Side-chain replacements in a nanobody against a mycobacterial DUF3060 protein

The target was a DUF3060 domain-containing protein from Mycobacterium sp., and the sequence used may represent one domain of it. The site was a surface of strands and neighboring loops bearing acidic, polar, hydrophobic and basic side chains.

Target sequence: MQWSTPCRAVAAAAVAIAFASAAGAPSGHAKNGDTHITGEGVEETVDCNGATLLVDGTRNTVNALGTCWAVSVMGSGHTVVADNVIHDITVYGSNESVFFKNGDPVVWDRGRELGMTNRISHVGS

Starting nanobody (VHH) sequence: QVQLVESGGGLVQPRGSLRLSCAASGFTFSIIFTSWYRQAPGKEREMVSTIFARSGTTNYSDSVKGRFTISRDNAKNTVYLHMNSLKPEDTAVYYCNAITFDGEPWGQGTQVTVSS

Co-folded model of the target and the binder:
Amino acid sequence: MQWSTPCRAVAAAAVAIAFASAAGAPSGHAKNGDTHITGEGVEETVDCNGATLLVDGTRNTVNALGTCWAVSVMGSGHTVVADNVIHDITVYGSNESVFFKNGDPVVWDRGRELGMTNRISHVGS
Amino acid sequence: QVQLVESGGGLVQPRGSLRLSCAASGFTFSIIFTSWYRQAPGKEREMVSTIFARSGTTNYSDSVKGRFTISRDNAKNTVYLHMNSLKPEDTAVYYCNAITFDGEPWGQGTQVTVSS
Repeated sequence: MQWSTPCRAVAAAAVAIAFASAAGAPSGHAKNGDTHITGEGVEETVDCNGATLLVDGTRNTVNALGTCWAVSVMGSGHTVVADNVIHDITVYGSNESVFFKNGDPVVWDRGRELGMTNRISHVGS
Repeated sequence: QVQLVESGGGLVQPRGSLRLSCAASGFTFSIIFTSWYRQAPGKEREMVSTIFARSGTTNYSDSVKGRFTISRDNAKNTVYLHMNSLKPEDTAVYYCNAITFDGEPWGQGTQVTVSS
């Protein structure tokens, strides 16, 4: 029998936010391997393991190892460094800095469409 | 803008200990986090440990957890890797790496050899 109690995880979408509020505890990750970083000032190293990294909240710093399918950054003031991004990097917020070392992702700065300032760069160039 | 210099590598017996140093110079305020990587012959380079500049949060790969400790001395702009309980599998060139606002400087590497 699977973790049927994770069905309360639908309500736990709000509970996942509580993960980010824990005092320096690592953020939780989705059951299917996606990583959700939410909180204020969280510093964390994660392995994307081929899945999507989602960052929300404020001023989080994430060192994303391995291969990320995609990186999605909301909220404000985040710094994300990703080893390898396959598909896309999408930034919805403001004052975000996203650095990727490898890959040829489609980069979409949705925050800039609203006049916000973000930086999405290939590291070393 | 940021330069990294490693030191402390060498030959050590199994179950021995070694401390690596990574001295940073230049515009060190730009460092977001510092990591140690290692590369054994014929293998891909892998992350060993990371320390974040803002709060000193640390992370470790599973292969070194409980044996290695990363630390920093802010007065010396130096990050250390304390390696204990060394195994022949830890034999590699160890590289210091930083992520800064403007780039990803690397050190030249220091050889660690654990005799088998």

Numbering runs sequentially along each chain and follows no antibody scheme. All structures and binding outcomes here were computed, not measured.

In the starting model, the binder's CDR1 set I32 against target T79, and F33 against target N63 and V81. Framework M47 rested on target L65. In CDR2, F52 lay over target E43, E44 and T61, while R54, S55 and T57 engaged target E43 and N59 hydrogen-bonded to target T45. CDR3 placed I99 on target V81, F101 and D102 at target R119, and E104 at target K101. This design was the first lead. Each candidate was made from the current lead and compared with it, and all replacements were in the binder.

The first candidate changed S to K at position 55 and F to T at position 101, and was predicted to boost binding greatly. S55 had hydrogen-bonded to target E43. The longer K55 lay against E43, bonded to it through the main chain, and reached the backbone of target G41, which binder R54 released. T101 kept the backbone hydrogen bond to target R119, which evidently needed no aromatic ring. Binder I32 also gained contact with target F99, and binder T57 a backbone bond to target E43. Lysine plausibly suited this acidic patch, though neither replacement was tested alone. This became the current lead.

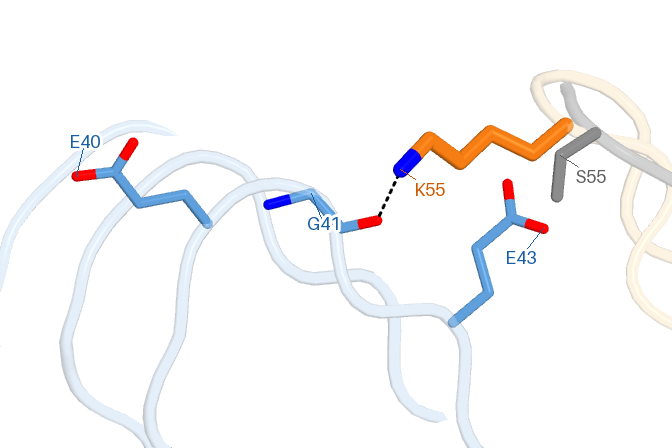
S to K at position 55, with the old side chain gray, the new one orange, and target E40, G41 and E43 blue. Throughout, dashed lines are the polar contacts of just the one model drawn; only those that persist from model to model count as bonds in the text.

Changing F to T at position 52, G to P at 56, N to Q at 59 and T to S at 101 was computed to be strongly unfavorable. No reliable bound arrangement emerged. F52 had covered target E43, E44, T61 and N63, an area threonine could hardly span, and proline may have strained CDR2. The bonds from positions 59 and 101 to target T45 and R119 were also at stake.

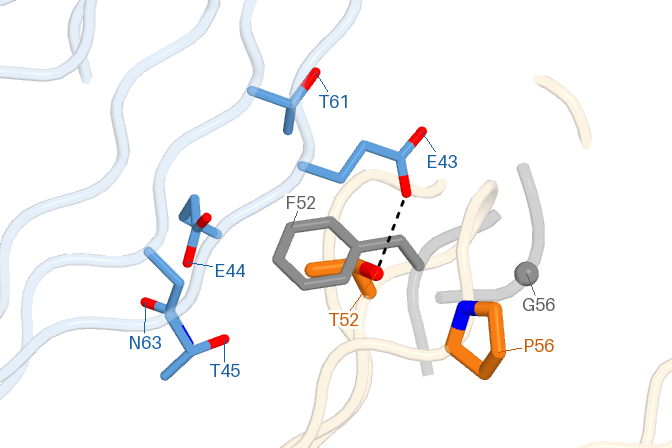
F to T at position 52 and G to P at 56, near target E43, E44, T61 and N63.

The next candidate swapped two charges, R to D at position 54 and D to K at 102, and was expected to reduce affinity sharply. Its placement on the target was uncertain. R54 had bonded to the backbone of target R59 despite their like charges, so aspartate might have seemed a relief, but target E43 was also near. Lysine at 102 would have put a positive charge where D102 had formed a salt bridge with target R119.

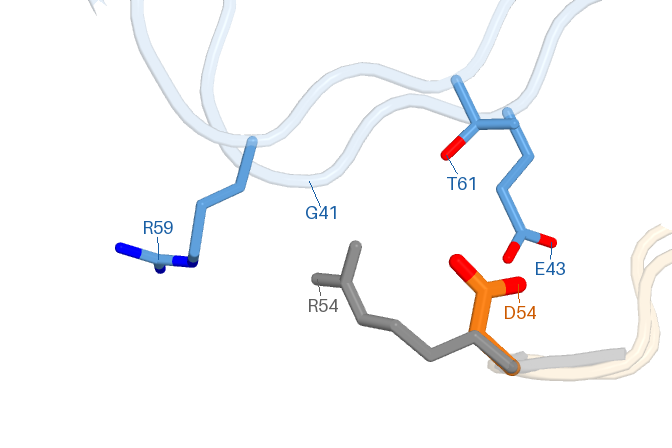
R to D at position 54, overlaid on the lead's pose beside target G41, E43 and R59.

T to S at position 50 with N to D at 59 was predicted to diminish binding. Position 50 only grazed target T45 and N63, before and after. D59 still lay against target T45 but lacked the hydrogen bond N59 had made, a possible cause of the decline. The current lead was kept.

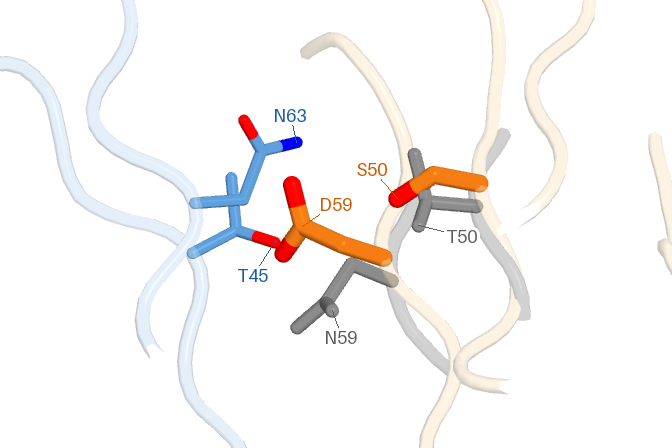
N to D at position 59 and T to S at 50, with target T45 and N63.

Replacing F with V at position 52 and D with S at 102 was computed to be highly unfavorable, and the complex could not be modelled with confidence. Valine offered far less surface than the ring that had spanned target E43 to N63, and neutral serine could not sustain the salt bridge to target R119.

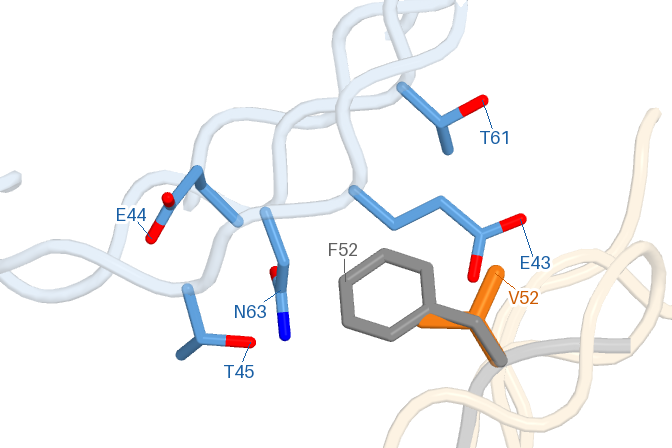
F to V at position 52, with target E43, E44, T61 and N63.

F to V at position 52 returned, now with R to Y at 54, and a large drop in affinity was again expected. No dependable pose was found even with D102 intact. That strengthened the suspicion on position 52, although the bond from R54 to the backbone of target R59 may also have been lost.

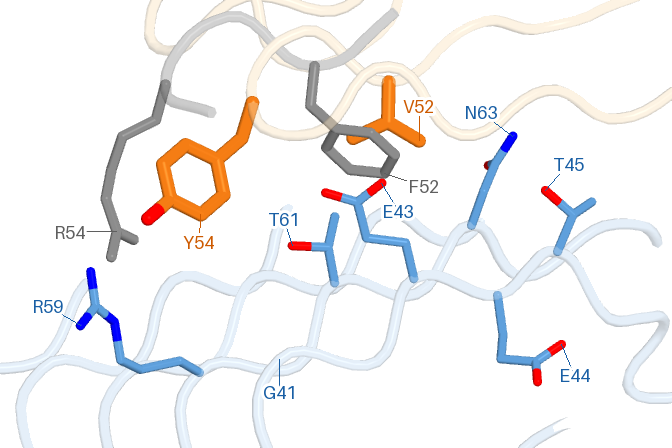
F to V at position 52 and R to Y at 54, near target E43, R59, T61 and N63.

A candidate with I to R at position 32, F to Q at 33, G to Y at 103 and E to L at 104 was predicted to diminish binding severely. The nanobody shifted on the target. R32 left target T79 and F99 for W69, H87 and a salt bridge with D88, while Q33 merely brushed target H36 and L54. Y103 and L104 met target Y92, and the salt bridge to target K101 was gone. Polar CDR1 side chains probably suited the original hydrophobic patch poorly, and the new contacts did not compensate.

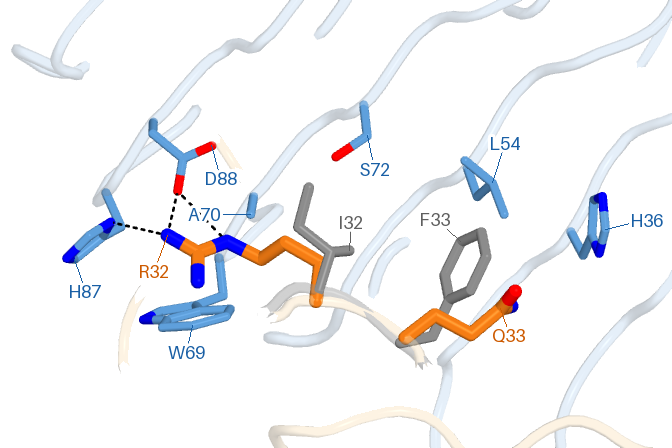
I to R at position 32 and F to Q at 33, with the lead overlaid on the new pose near target W69, H87 and D88.

With F to K at position 52 and K to A at 55, the computed effect was very unfavorable, and no clear binding mode remained. Lysine might have complemented target E43 and E44, but it lacked the flat face of F52. Alanine was too short to reproduce the reach of K55 toward target G41.

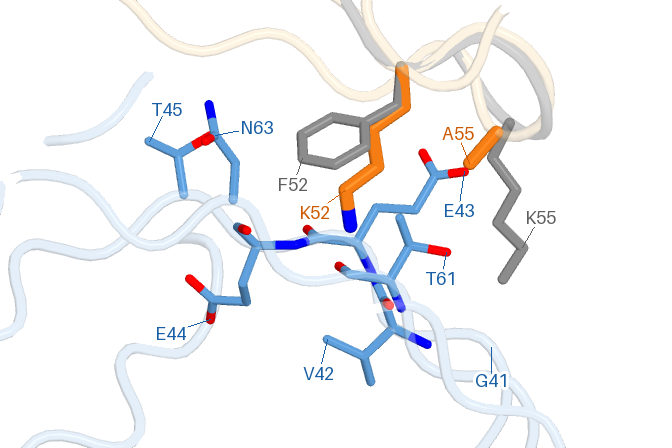
F to K at position 52 and K to A at 55, overlaid on the lead's pose near target G41, E43 and E44.

Another candidate combined A to I at position 53, R to M at 54, N to D at 59 and I to M at 99, and was expected to enhance affinity. Position 53 made no lasting contact either way. M54 gave up the bond to target R59 but removed the like-charge pairing. Flexible M99 kept target V81 and traded target K101 for F99 and V123, a more hydrophobic set of neighbors. D59 now hydrogen-bonded to both the side chain and backbone of target T45. It had not done so alongside S50, so its value seemed to depend on context. All four replacements were carried into the current lead, their separate contributions unknown.

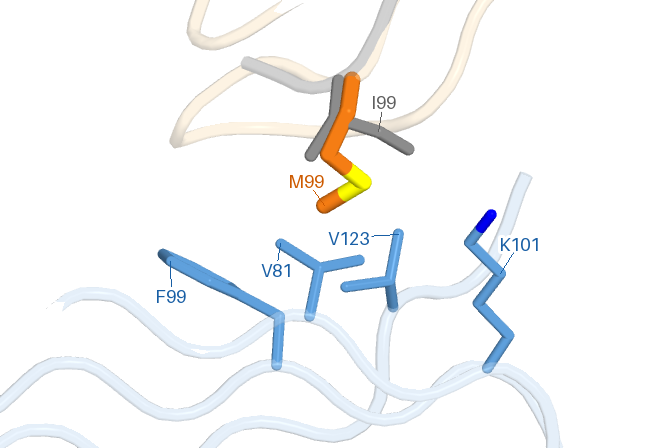
I to M at position 99, among target V81, F99, K101 and V123.

F to L at position 33 plus T to R at 57 was predicted to diminish binding markedly. R57 stayed on target E43 and added a salt bridge to target E44, and binder G56 gained a backbone bond to E43. However, L33 kept only target N63 and lost V81. The lost hydrophobic contact may have outweighed the polar gains.

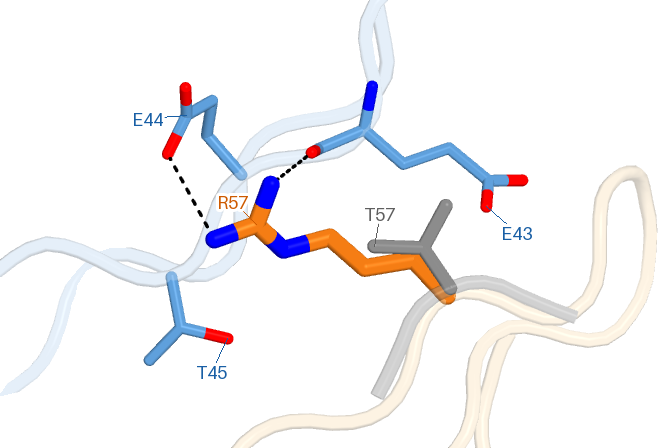
T to R at position 57, with target E43, E44 and T45.

Introducing T to K at position 50 and D to R at 102 was computed to be strongly unfavorable, leaving the pose unresolved. Both old residues had made only marginal contact in this lead, so lost bonds explained little. Lysine may have crowded target T45 and N63, and arginine may have been repelled by target R119.

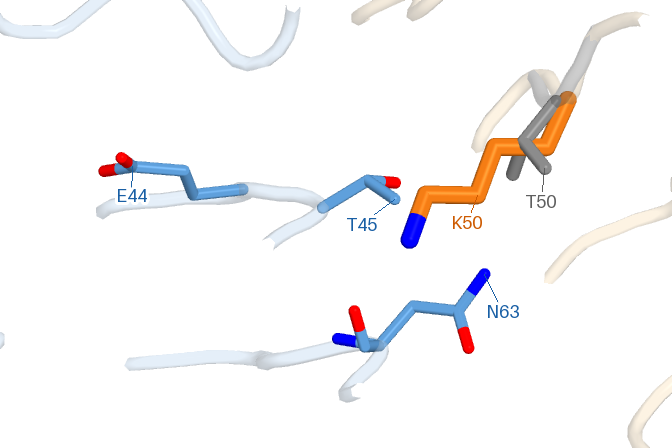
T to K at position 50, overlaid on the lead's pose near target E44, T45 and N63.

Affinity was then assessed for I to G at position 32, F to Y at 52, D to F at 59 and G to D at 103, and was expected to fall steeply. No convincing complex formed in the model. Glycine removed the side chain that had met target T79 and F99, and phenylalanine could not replace the side-chain bonding of D59 to target T45. Those losses obscured any effect of the other two replacements.

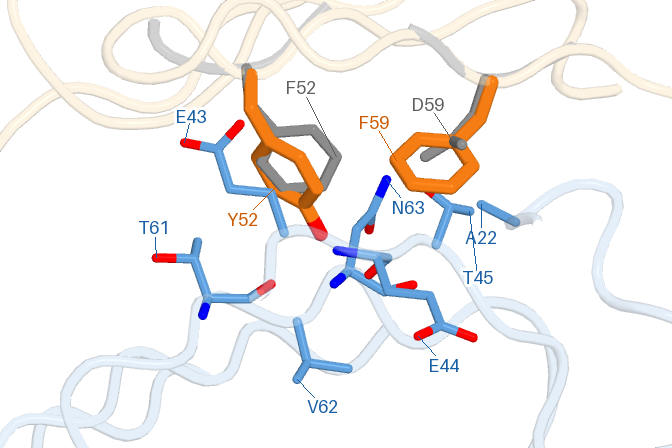
F to Y at position 52 and D to F at 59, overlaid on the lead's pose near target E43, T45, T61 and N63.

The combination of F to N at position 33, F to Y at 52, T to S at 101 and G to E at 103 was predicted to diminish binding greatly, with no trustworthy pose. Small, polar asparagine was probably a poor partner for target V81. Tyrosine kept a ring at 52, but its hydroxyl may not have fitted there.

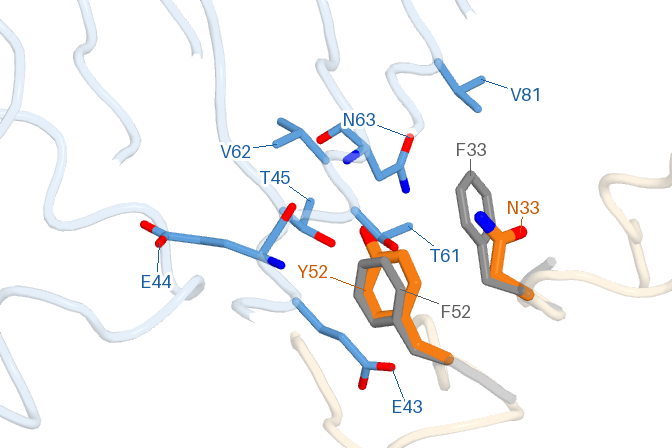
F to Y at position 52 and F to N at 33, overlaid on the lead's pose near target T61, N63 and V81.

F to L at position 52, M to K at 54, D to S at 59 and T to W at 101 together were computed to be highly unfavorable. The binder's placement was again uncertain. Leucine kept the hydrophobicity of F52 without its shape, serine shortened the reach to target T45, and lysine restored positive charge near target R59. Any of these, or bulky tryptophan beside target R119, could have contributed.

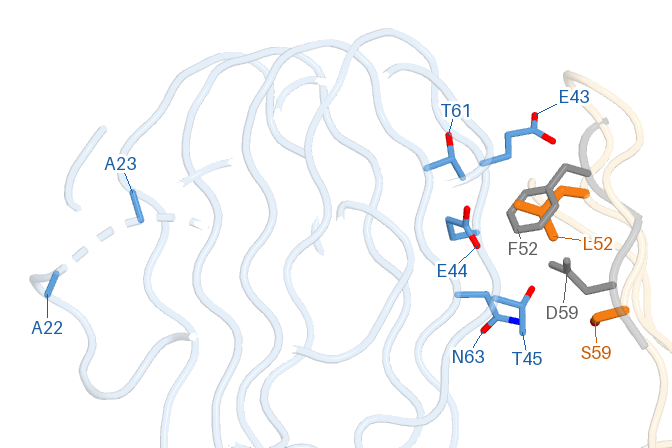
F to L at position 52 and D to S at 59, near target E43, T45, T61 and N63.

Pairing F to D at position 29 with T to R at 57 was expected to leave affinity about the same, and the current lead was retained. Position 29 stayed off the interface. R57 lost threonine's side-chain hydrogen bond to target E43 but kept the backbone bond, and binder G56 added another. This time there was no salt bridge to target E44. Since arginine was tolerated here, L33 became the likelier cause of the earlier decline.

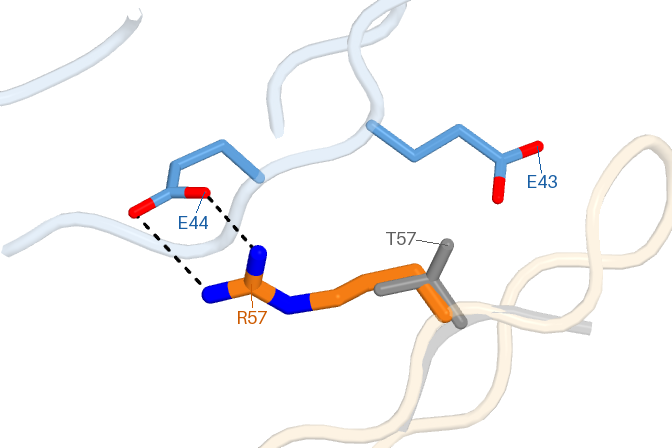
T to R at position 57, beside target E43 and E44.

A candidate carrying F to L at position 33, T to H at 50, M to N at 54 and T to K at 57 was predicted to diminish binding substantially. H50 gained a hydrogen bond to target T45, K57 formed a salt bridge with target E44, and position 54 remained peripheral. Yet L33 again lost target V81, binder M47 left target L65, and binder D59 lost its bond to the backbone of target T45. Added polar contacts apparently could not make up for these losses.

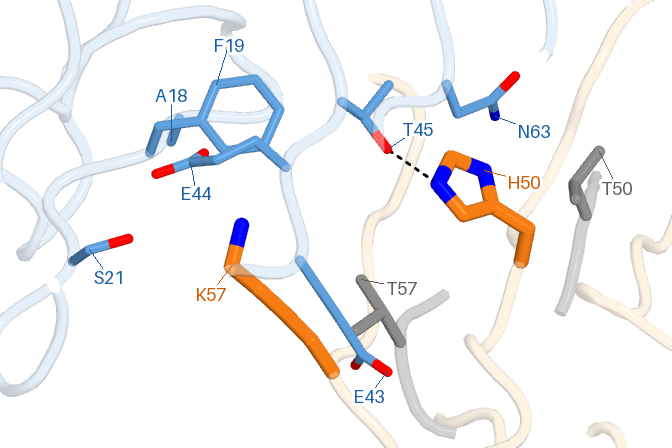
T to K at position 57 and T to H at 50, near target E43, E44, T45 and N63.

T to V at position 34 and T to L at 100 were computed to be roughly neutral. Neither position contacted the target consistently before or after, so the added hydrophobicity presumably had nothing to meet. They were not carried forward.

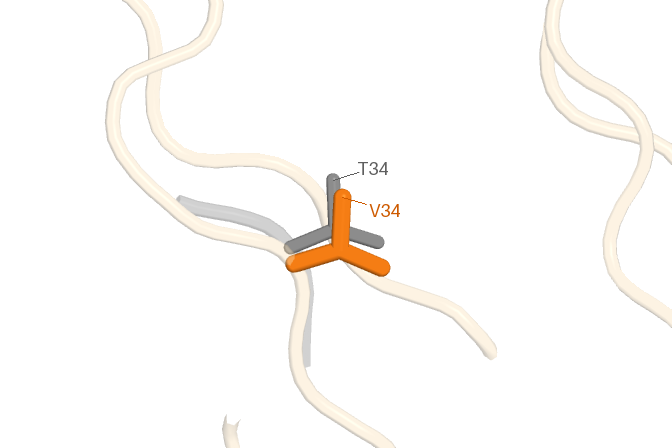
T to V at position 34, with no target residue near enough to draw.

Changing F to S at position 29, D to N at 59, M to L at 99 and T to I at 101 was expected to reduce affinity considerably. S29 stayed clear of the target, and I101 kept the backbone bond to target R119. But N59 lost the bond to the backbone of target T45, and the shorter L99 no longer reached target V123. Binder I32 also lost target F99, and binder F52 lost target N63, suggesting a general loosening.

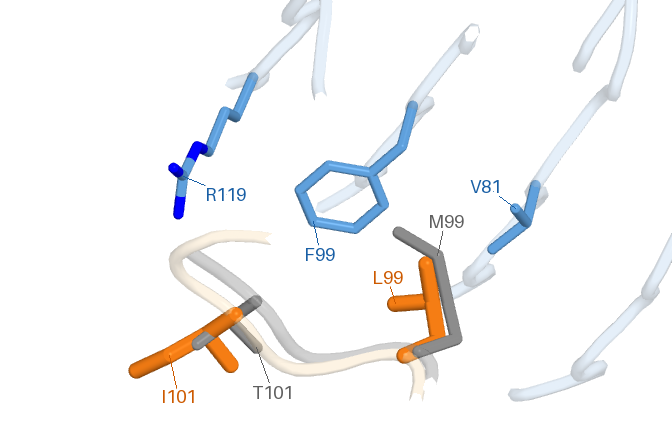
M to L at position 99 and T to I at 101, with the lead overlaid on the new pose near target V81, F99 and R119.

The best design was therefore the lead carrying six replacements: A to I at position 53, R to M at 54, S to K at 55, N to D at 59, I to M at 99 and F to T at 101. It was predicted to bind far better than the starting nanobody, with moderate confidence in the modelled interface.

Final sequence: QVQLVESGGGLVQPRGSLRLSCAASGFTFSIIFTSWYRQAPGKEREMVSTIFIMKGTTDYSDSVKGRFTISRDNAKNTVYLHMNSLKPEDTAVYYCNAMTTDGEPWGQGTQVTVSS

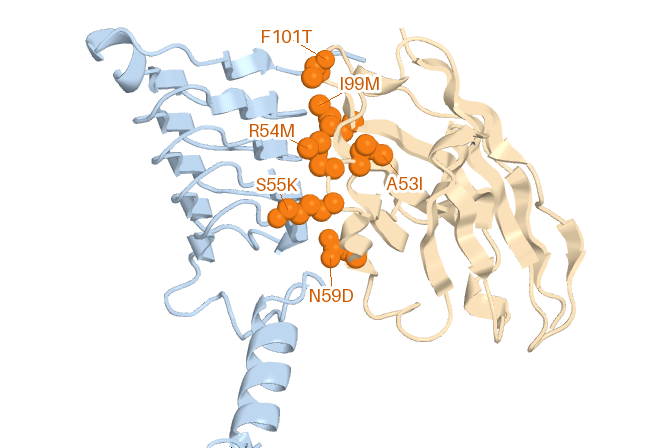
The whole final complex, with the target pale blue, the binder pale orange and the replaced side chains as orange spheres.

For this target, the predictions favored a hydrophobic core of binder I32, F33 and M99 over target T79, V81, F99 and V123, with binder M47 on target L65 and binder F52 across target E43, E44, T61 and N63. Around it, they favored hydrogen bonds from binder K55 and T57 to the target's G41 and E43 region, from binder D59 to target T45, and from the backbone of binder T101 to target R119. Acidic binder E104 complemented target K101.

The predictions argued against replacing binder F33 or F52, placing positive charge at binder position 102, or enlarging binder T50, although each was tested only alongside other replacements. New salt bridges to target E44 did not rescue candidates that had lost hydrophobic contact, and changes away from the interface offered no evident predicted gain.